Researcher: The target is a DNA mismatch repair protein MutS-like N-terminal domain-containing protein from Eubacteriales.

Target sequence: MGIINMIQTIKLVHKLDIILVKIGKFYQVYGKDAYIISYLFGYKLKRVENVMVCGFPLSSVNKIISILEDKKINYLIVDRRNNYEVDERLDNKNLNNYTKYFEKAKKYISYKTRIDNINNFLLENIDKEDFKDIIRKMEDVINERGEISSH

Starting minibinder: MRRRRRRGRRRFTPAERAEVRRILEEARKEDEPVYLVLMFAFPIKRSSIDSQLRDLESARSALLSMGKIKPGGKLYNKATQLIEIIKRVRRR

Structure prediction before any mutation:
């Protein structure tokens, strides 16, 4: 059974928990969990077999757990080597902010993707005849907002 | 007073733990993916008995709806046996 299928299996029972999977010298998180972790901590998202994945070194886990506990986001720590046996868990029965932070993460990552696409477009078109006009228009929008904010 | 606060650590007797391990191992030999779902629902060290019951009932329901187990089948019966063990422990 592959690791993505294993995570999907865990999620049948622990749908609203961040599943932190220990793999060698790293932890990895998958799917919606990866979005939340990337949003909160800035780790890069990558796509593996149509699933978003985010990883971080073992040395970061205590800081990450502390922040998840502070934000009341339930989590489950499993170790691939121990047949995914649970090492640690936060299970707040009355308040779990998982869904709140997933919605925040989804919104943030959606805009970041749009910003990245705009950046790539600009960089790819520096040599085009209309590039000066494009940049000027964008700067006009930004300066208009800055002039409003300075009031 | 202190004896009452330690009841959570003794909720499964050695005989009950052995029965759970046997049922889970039989499930593992028959269908490892189904075994993993049952194992993640039960037992989890720091879960309350009520949480374990809810998780295991939910797992059995999910496995049924996915067609991974059938009513009256071997794996369904094993999941039900685990549920009944937890209910028995809760009644104590």
């Amino acid at each position: 059974m592959g690791i993505i299928n294993m995570i999907q299996t865990i999620k049948l029972v622990h749908k609203l928990d961040i599943i932190l999977v220990k793999i060698g010298k790293f932890y990895q998180v998958y799917g919606k969990d990866a979005y939340i972790i990337s949003y909160l901590f800035g780790y890069k998202l990558k796509r593996v077999e149509n699933v978003m994945v985010c990883g971080f070194p073992l040395s970061s886990v205590n800081k990450i757990i502390s922040i998840l506990e502070d934000k009341k986001i339930n989590y489950l720590i499993v170790d691939r080597r121990n047949n995914y046996e649970v090492d640690e868990r936060l299970d707040n029965k009355n308040l779990n902010n998982y869904t709140k932070y997933f919605e925040k993460a989804k919104k943030y990552i959606s805009y970041k993707t749009r910003i990245d696409n705009i950046n790539n477009f600009l960089l790819e078109n520096i040599d085009k005849e209309d590039f000066k006009d494009i940049i000027r228009k964008m700067e006009d929008v930004i300066n208009e907002r800055g002039e409003i904010s300075s009031h | 007073m202190r004896r009452r606060r330690r009841r959570g650590r003794r909720r499964f007797t050695p005989a009950e733990r052995a029965e759970v391990r046997r049922i889970l191992e039989e499930a593992r030999k028959e269908d490892e993916p189904v075994y993993l779902v049952l194992m993640f629902a039960f037992p989890i060290k720091r879960s309350s008995i009520d949480s374990q019951l809810r998780d295991l009932e939910s797992a059995r329901s999910a496995l049924l709806s996915m067609g991974k187990i059938k009513p009256g089948g071997k794996l369904y019966n094993k999941a039900t046996q685990l549920i009944e063990i937890i209910k028995r422990v809760r009644r104590r």

Modeller: All structures here, and all verdicts on whether binding rises, falls or holds, are computed rather than measured.

Researcher: Binder Leu36, in helix 2, contacts target Met6, while Asp55, in helix 3, touches target Val13 and salt-bridges to Arg89. What do p.Leu36Met and p.Asp55Met do to binding?

Modeller: They weaken predicted binding, leaving no reliable pose. Methionine cannot keep the salt bridge, a plausible cause, though either substitution could contribute.

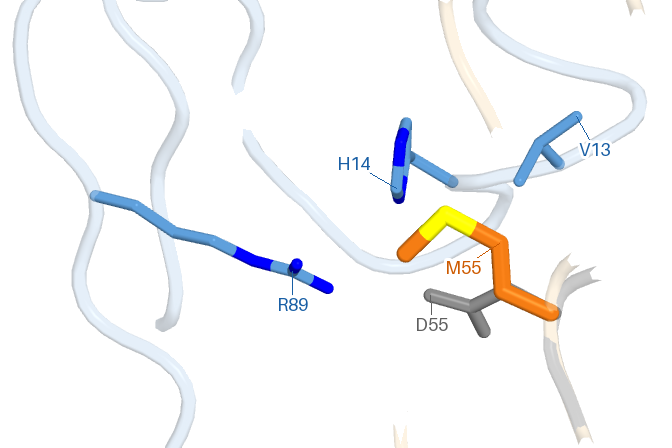
The p.Asp55Met variant overlaid on the earlier pose near target Val13, His14 and Arg89, with the old side chain gray, the new orange and target residues blue. Dashes in these pictures mark polar contacts in a single prediction; the text follows the consensus of the predictions, so the two can differ.

Researcher: Binder loop residue Ser47 hydrogen-bonds to target Arg89. Is p.Ser47Pro, with p.Leu36Gln and p.Asp55Glu, harmful or helpful?

Modeller: Harmful, the predictions suggest, and placement is uncertain. Glutamate keeps the charge, but proline lacks serine's hydroxyl and glutamine makes a greasy contact polar. Their effects cannot be separated.

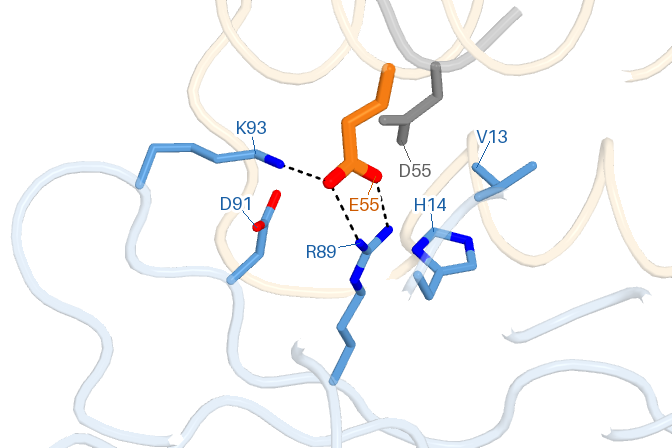
Binder p.Asp55Glu near target Val13, His14, Arg89, Asp91 and Lys93.

Researcher: Arg17, in helix 1, has no consistent target contact. Is p.Arg17Ile tolerated without loss of affinity?

Modeller: Yes, predicted affinity is about unchanged, probably because isoleucine also stays clear of the target. The starting design remains the running best.

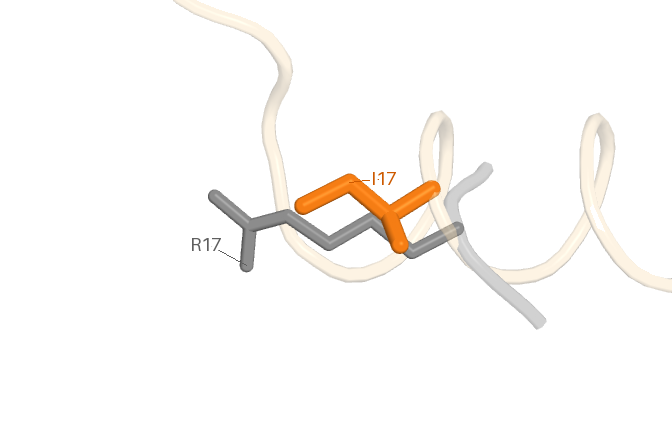
Binder p.Arg17Ile, with no target residue close enough to draw.

Researcher: Phe40, in helix 2, nestles against target Met6, Ile10 and Tyr84, with a backbone hydrogen bond to His14. Does p.Phe40Leu impair binding?

Modeller: Yes, modelled binding is impaired, and no dependable pose emerges. Leucine is hydrophobic too, but perhaps too short to span this patch.

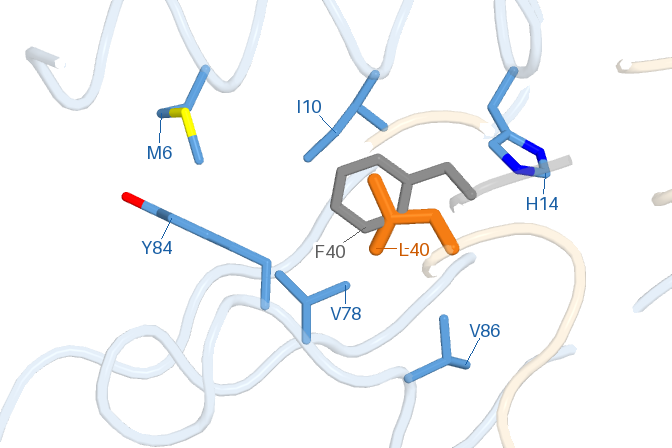
Binder p.Phe40Leu among target Met6, Ile10, His14, Val78, Tyr84 and Val86.

Researcher: Loop residue Arg46 has no lasting target contact. Does p.Arg46Val weaken the interaction?

Modeller: No, the computed interaction tightens, making this the running best. Val46 meets target Val86, a hydrophobic pairing that probably helps. Binder Arg54 also gains a salt bridge to target Asp91, while approaching the like-charged Arg89.

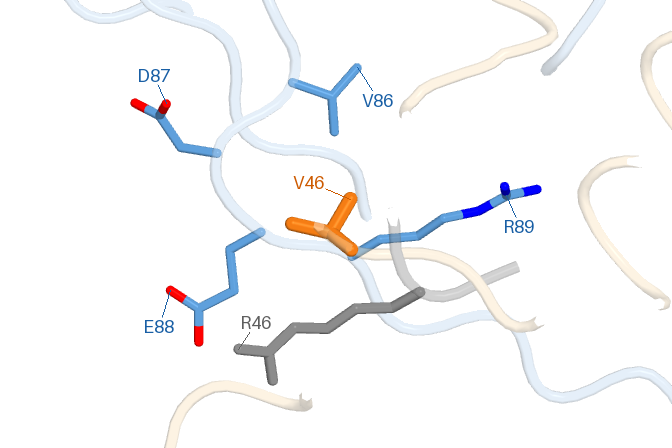
Binder p.Arg46Val beside target Val86, Asp87, Glu88 and Arg89.

Researcher: Met39, in helix 2, grazes target Asn83, and loop residue Pro43 rests on target Val86. What do p.Met39Arg and p.Pro43Gln do?

Modeller: They strengthen predicted binding, and both are carried forward. Arg39 hydrogen-bonds to the backbone of Asn83, while Gln43 keeps the Val86 contact. The new bond may explain the gain, but neither substitution appears alone.

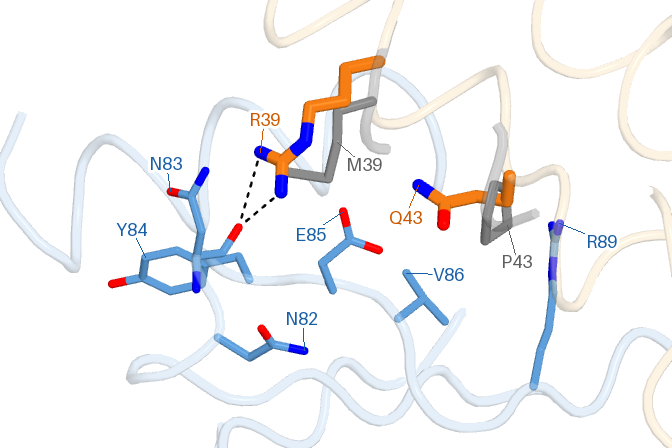
Binder p.Met39Arg and p.Pro43Gln along target Asn82 to Val86 and Arg89.

Researcher: Binder Arg3 skims target Glu69, Tyr75, Glu88 and Arg89, Ala59 brushes Val13, and Phe40 now also touches Thr9. Are p.Arg3Gln, p.Phe40Ile and p.Ala59Leu harmful or helpful?

Modeller: Very harmful in the model, with no trustworthy pose. Short, branched isoleucine may fall short as leucine seemed to, though the other substitutions could share the blame.

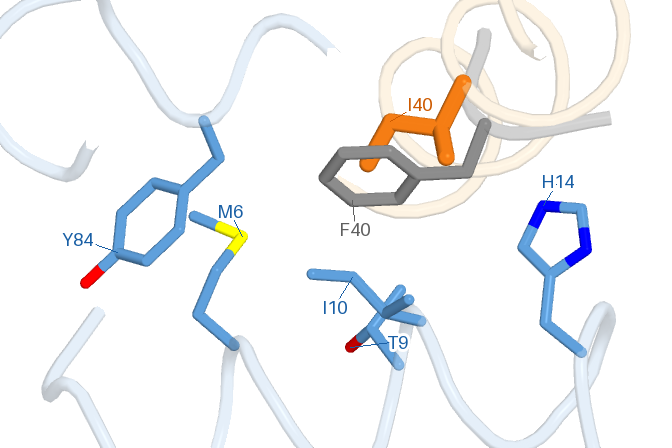
The p.Phe40Ile variant overlaid on the earlier pose near target Met6, Thr9, Ile10, His14 and Tyr84.

Researcher: Loop residue Arg10 makes no regular target contact. Is p.Arg10Lys tolerated?

Modeller: Yes, and predicted affinity even improves, so it joins the running best. Lysine makes no steady contact either, leaving the gain unexplained.

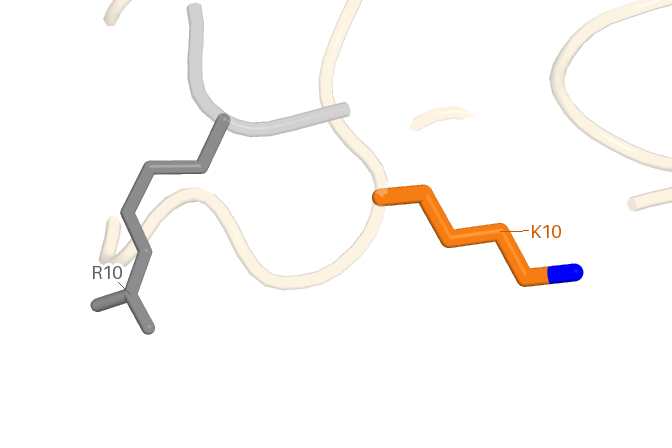
Binder p.Arg10Lys, the old binder overlaid on the new pose, with no target residue near enough to draw.

Researcher: Phe40 still lies against target Met6, Thr9, Ile10 and Tyr84. Does p.Phe40Met impair binding?

Modeller: No, computed binding is left about intact, and the running best keeps phenylalanine. Met40 loses Thr9 and Tyr84 but retains Met6, Ile10 and the backbone bond to His14. A long, flexible hydrophobic chain seems to fit where shorter, branched ones struggle.

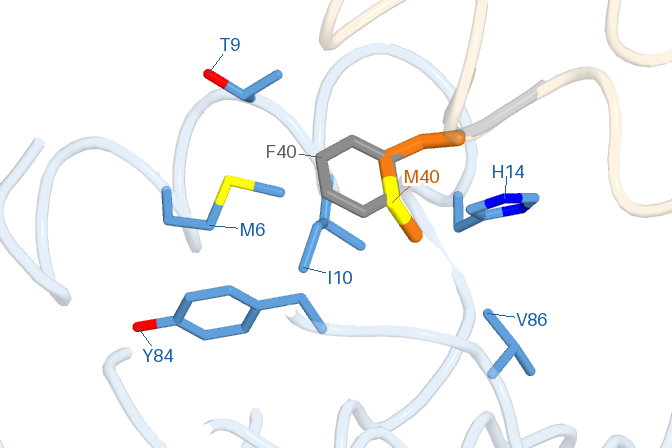
Binder p.Phe40Met among target Met6, Thr9, Ile10, His14, Tyr84 and Val86.

Researcher: Ser47 bonds to target Arg89, and Met66, in helix 3, leans on target Leu12. Do p.Ser47Trp and p.Met66Asp weaken the interaction?

Modeller: Yes, the predicted interaction is much weaker. Trp47 lies against Arg89 without the hydrogen bond, and charged Asp66 hardly reaches the greasy Leu12. Either loss could outweigh a new salt bridge from binder Arg2 to target Glu88.

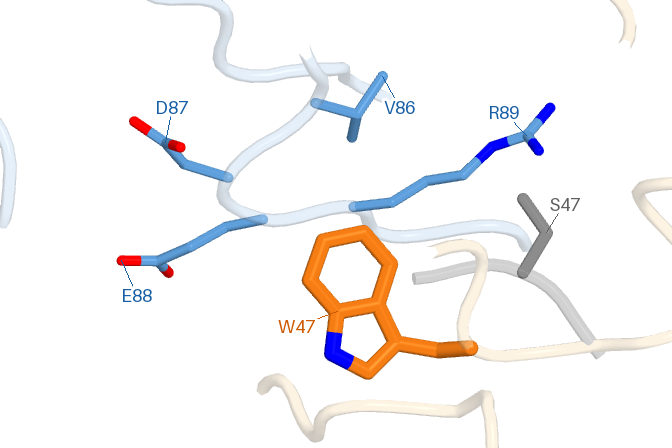
Binder p.Ser47Trp beside target Val86, Asp87, Glu88 and Arg89.

Researcher: Binder Gln43 and Val46 both contact target Val86, and Val46 also reaches Arg89. What do p.Gln43Asp and p.Val46Asn do?

Modeller: They weaken modelled binding. Asp43 loses steady contact and Asn46 only grazes target Asp87, although binder Arg2 pairs with target Glu69. Short polar side chains probably cover Val86 poorly.

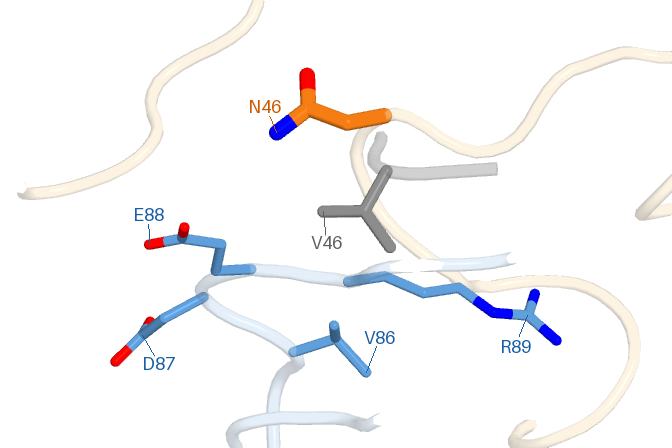
Binder p.Val46Asn near target Val86, Asp87, Glu88 and Arg89.

Researcher: Loop residue Arg5 has no stable target contact, while Ala41, in helix 2, sits against target Val13. Are p.Arg5Leu and p.Ala41Gly harmful or helpful?

Modeller: Strongly harmful, by prediction, and the binder finds no convincing position. Glycine removes the methyl facing Val13 and may loosen the helix, but its effect is not isolated.

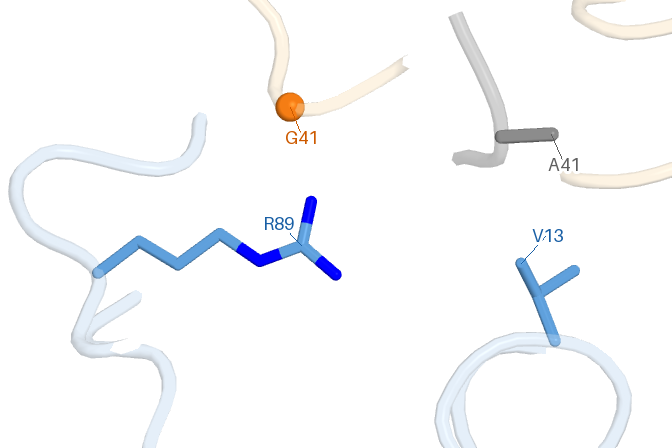
The p.Ala41Gly variant overlaid on the earlier pose near target Val13 and Arg89.

Researcher: Val37, in helix 2, lightly touches target Thr9, Leu12 and Val13, and Arg39 rests against Asn83, bonding to its backbone. Are p.Val37His and p.Arg39Val tolerated?

Modeller: No, predicted affinity falls sharply and the pose is uncertain. Valine's side chain cannot donate that bond, and histidine may crowd a largely hydrophobic surface. Either could be responsible.

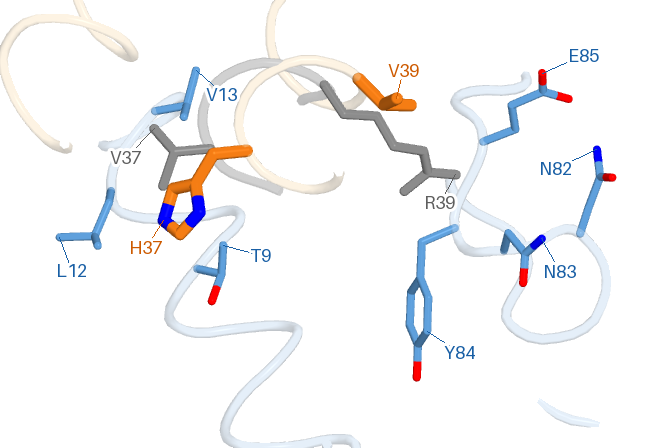
Binder p.Val37His and p.Arg39Val near target Thr9, Leu12, Val13 and Asn82 to Glu85.

Researcher: In the running best, Arg5, helix 2's Pro33 and loop residue Phe42 all lack steady target contacts. Do p.Arg5Ser, p.Pro33Glu and p.Phe42Ile impair binding?

Modeller: No, they improve computed binding, and all are kept. Glu33 brushes target Thr9 and Leu12, and binder Asp55 gains contact with target His14, while Ser5 and Ile42 stay clear. These modest changes do not single out a cause.

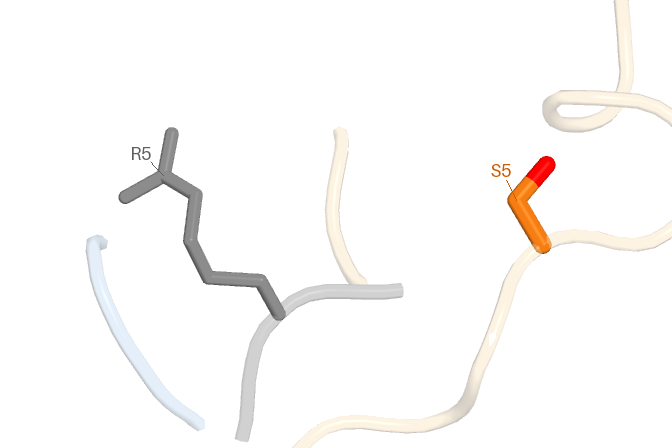
Binder p.Arg5Ser, the old binder overlaid on the new pose, with no target residue within drawing range.

Researcher: Phe40 contacts target Met6, Ile10 and Tyr84, and Ala62, in helix 3, just reaches target Leu12. Do p.Phe40Asn and p.Ala62Val weaken the interaction?

Modeller: Yes, greatly, in the prediction, and the pose shifts. Asn40 keeps the His14 bond, bonds to Tyr84's backbone and touches Val86, but abandons Met6 and Ile10. Binder Leu36 also loses target Met1. Binder Val62, Glu33 and Arg39 gain contacts with Leu12, Thr9 and Glu85 respectively. Lost hydrophobic cover probably outweighs those gains, though Val62 could contribute to the decline.

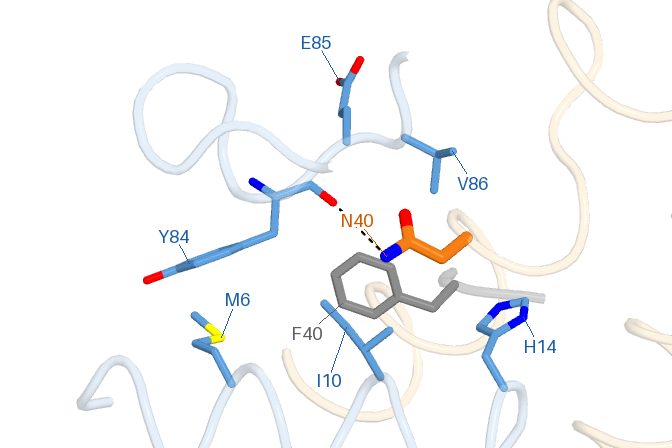
Binder p.Phe40Asn among target Met6, Ile10, His14, Tyr84, Glu85 and Val86.

Researcher: In helix 3, Glu57 has no persistent target contact and Ser58 skims target Val13. What do p.Glu57Arg and p.Ser58Ile do?

Modeller: They strengthen predicted binding, and both are kept. Ile58 settles against Val13 while Arg57 stays clear. Added hydrophobic contact is the likelier reason, though the pair is never separated.

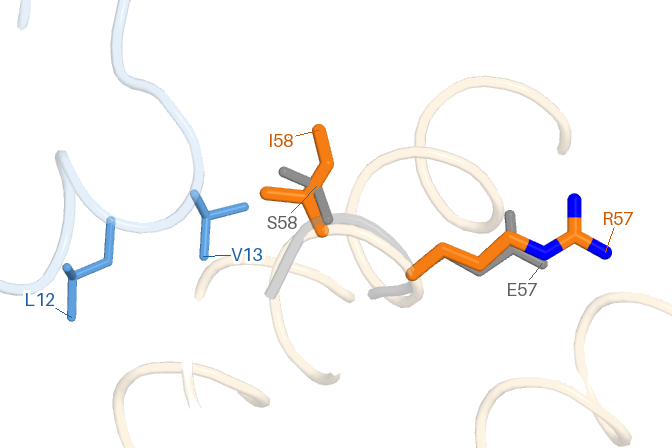
Binder p.Ser58Ile and p.Glu57Arg near target Leu12 and Val13.

Researcher: Which design is best overall?

Modeller: That last candidate, which has a confidently modelled interface and is predicted to bind far better than the start.

Final sequence: MRRRSRRGRKRFTPAERAEVRRILEEARKEDEEVYLVLRFAIQIKVSSIDSQLRDLRIARSALLSMGKIKPGGKLYNKATQLIEIIKRVRRR

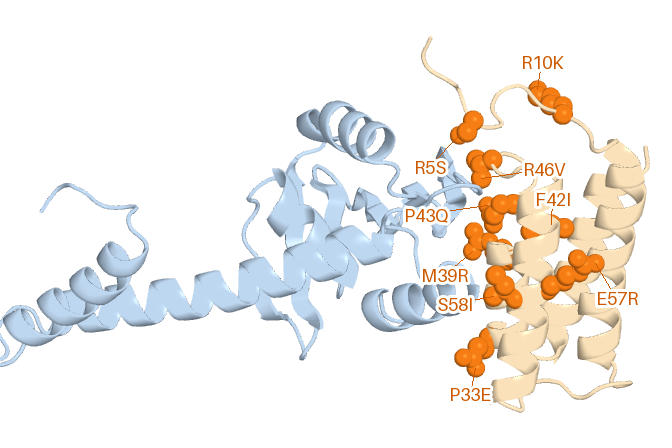
The final complex, with the target pale blue, the binder pale orange and side chains that differ from the start as orange spheres.

Researcher: What does this target want from a binder?

Modeller: The predictions favor hydrophobic cover for the target's helical face. Binder position 40 suits phenylalanine, or methionine, against Met6 and Ile10. Around it, Leu36 meets target Met1 and Met6, Ala41 and Ile58 meet Val13, and Met66 meets Leu12. On the target's strand, Val86 suits binder Val46, with Gln43 alongside.

Polar partners complete the modelled interface. Binder Arg39 engages target Asn83 and Glu85, Ser47 and Asp55 hold Arg89, Arg54 pairs with Asp91, and Ser48 and Ser51 bond to Lys93.

The predictions argue against shorter side chains at position 40. More tentatively, since those substitutions came in groups, they disfavor glycine at 41, short polar residues facing target Val86 or Leu12, and giving up the bonds to Arg89 or Asn83.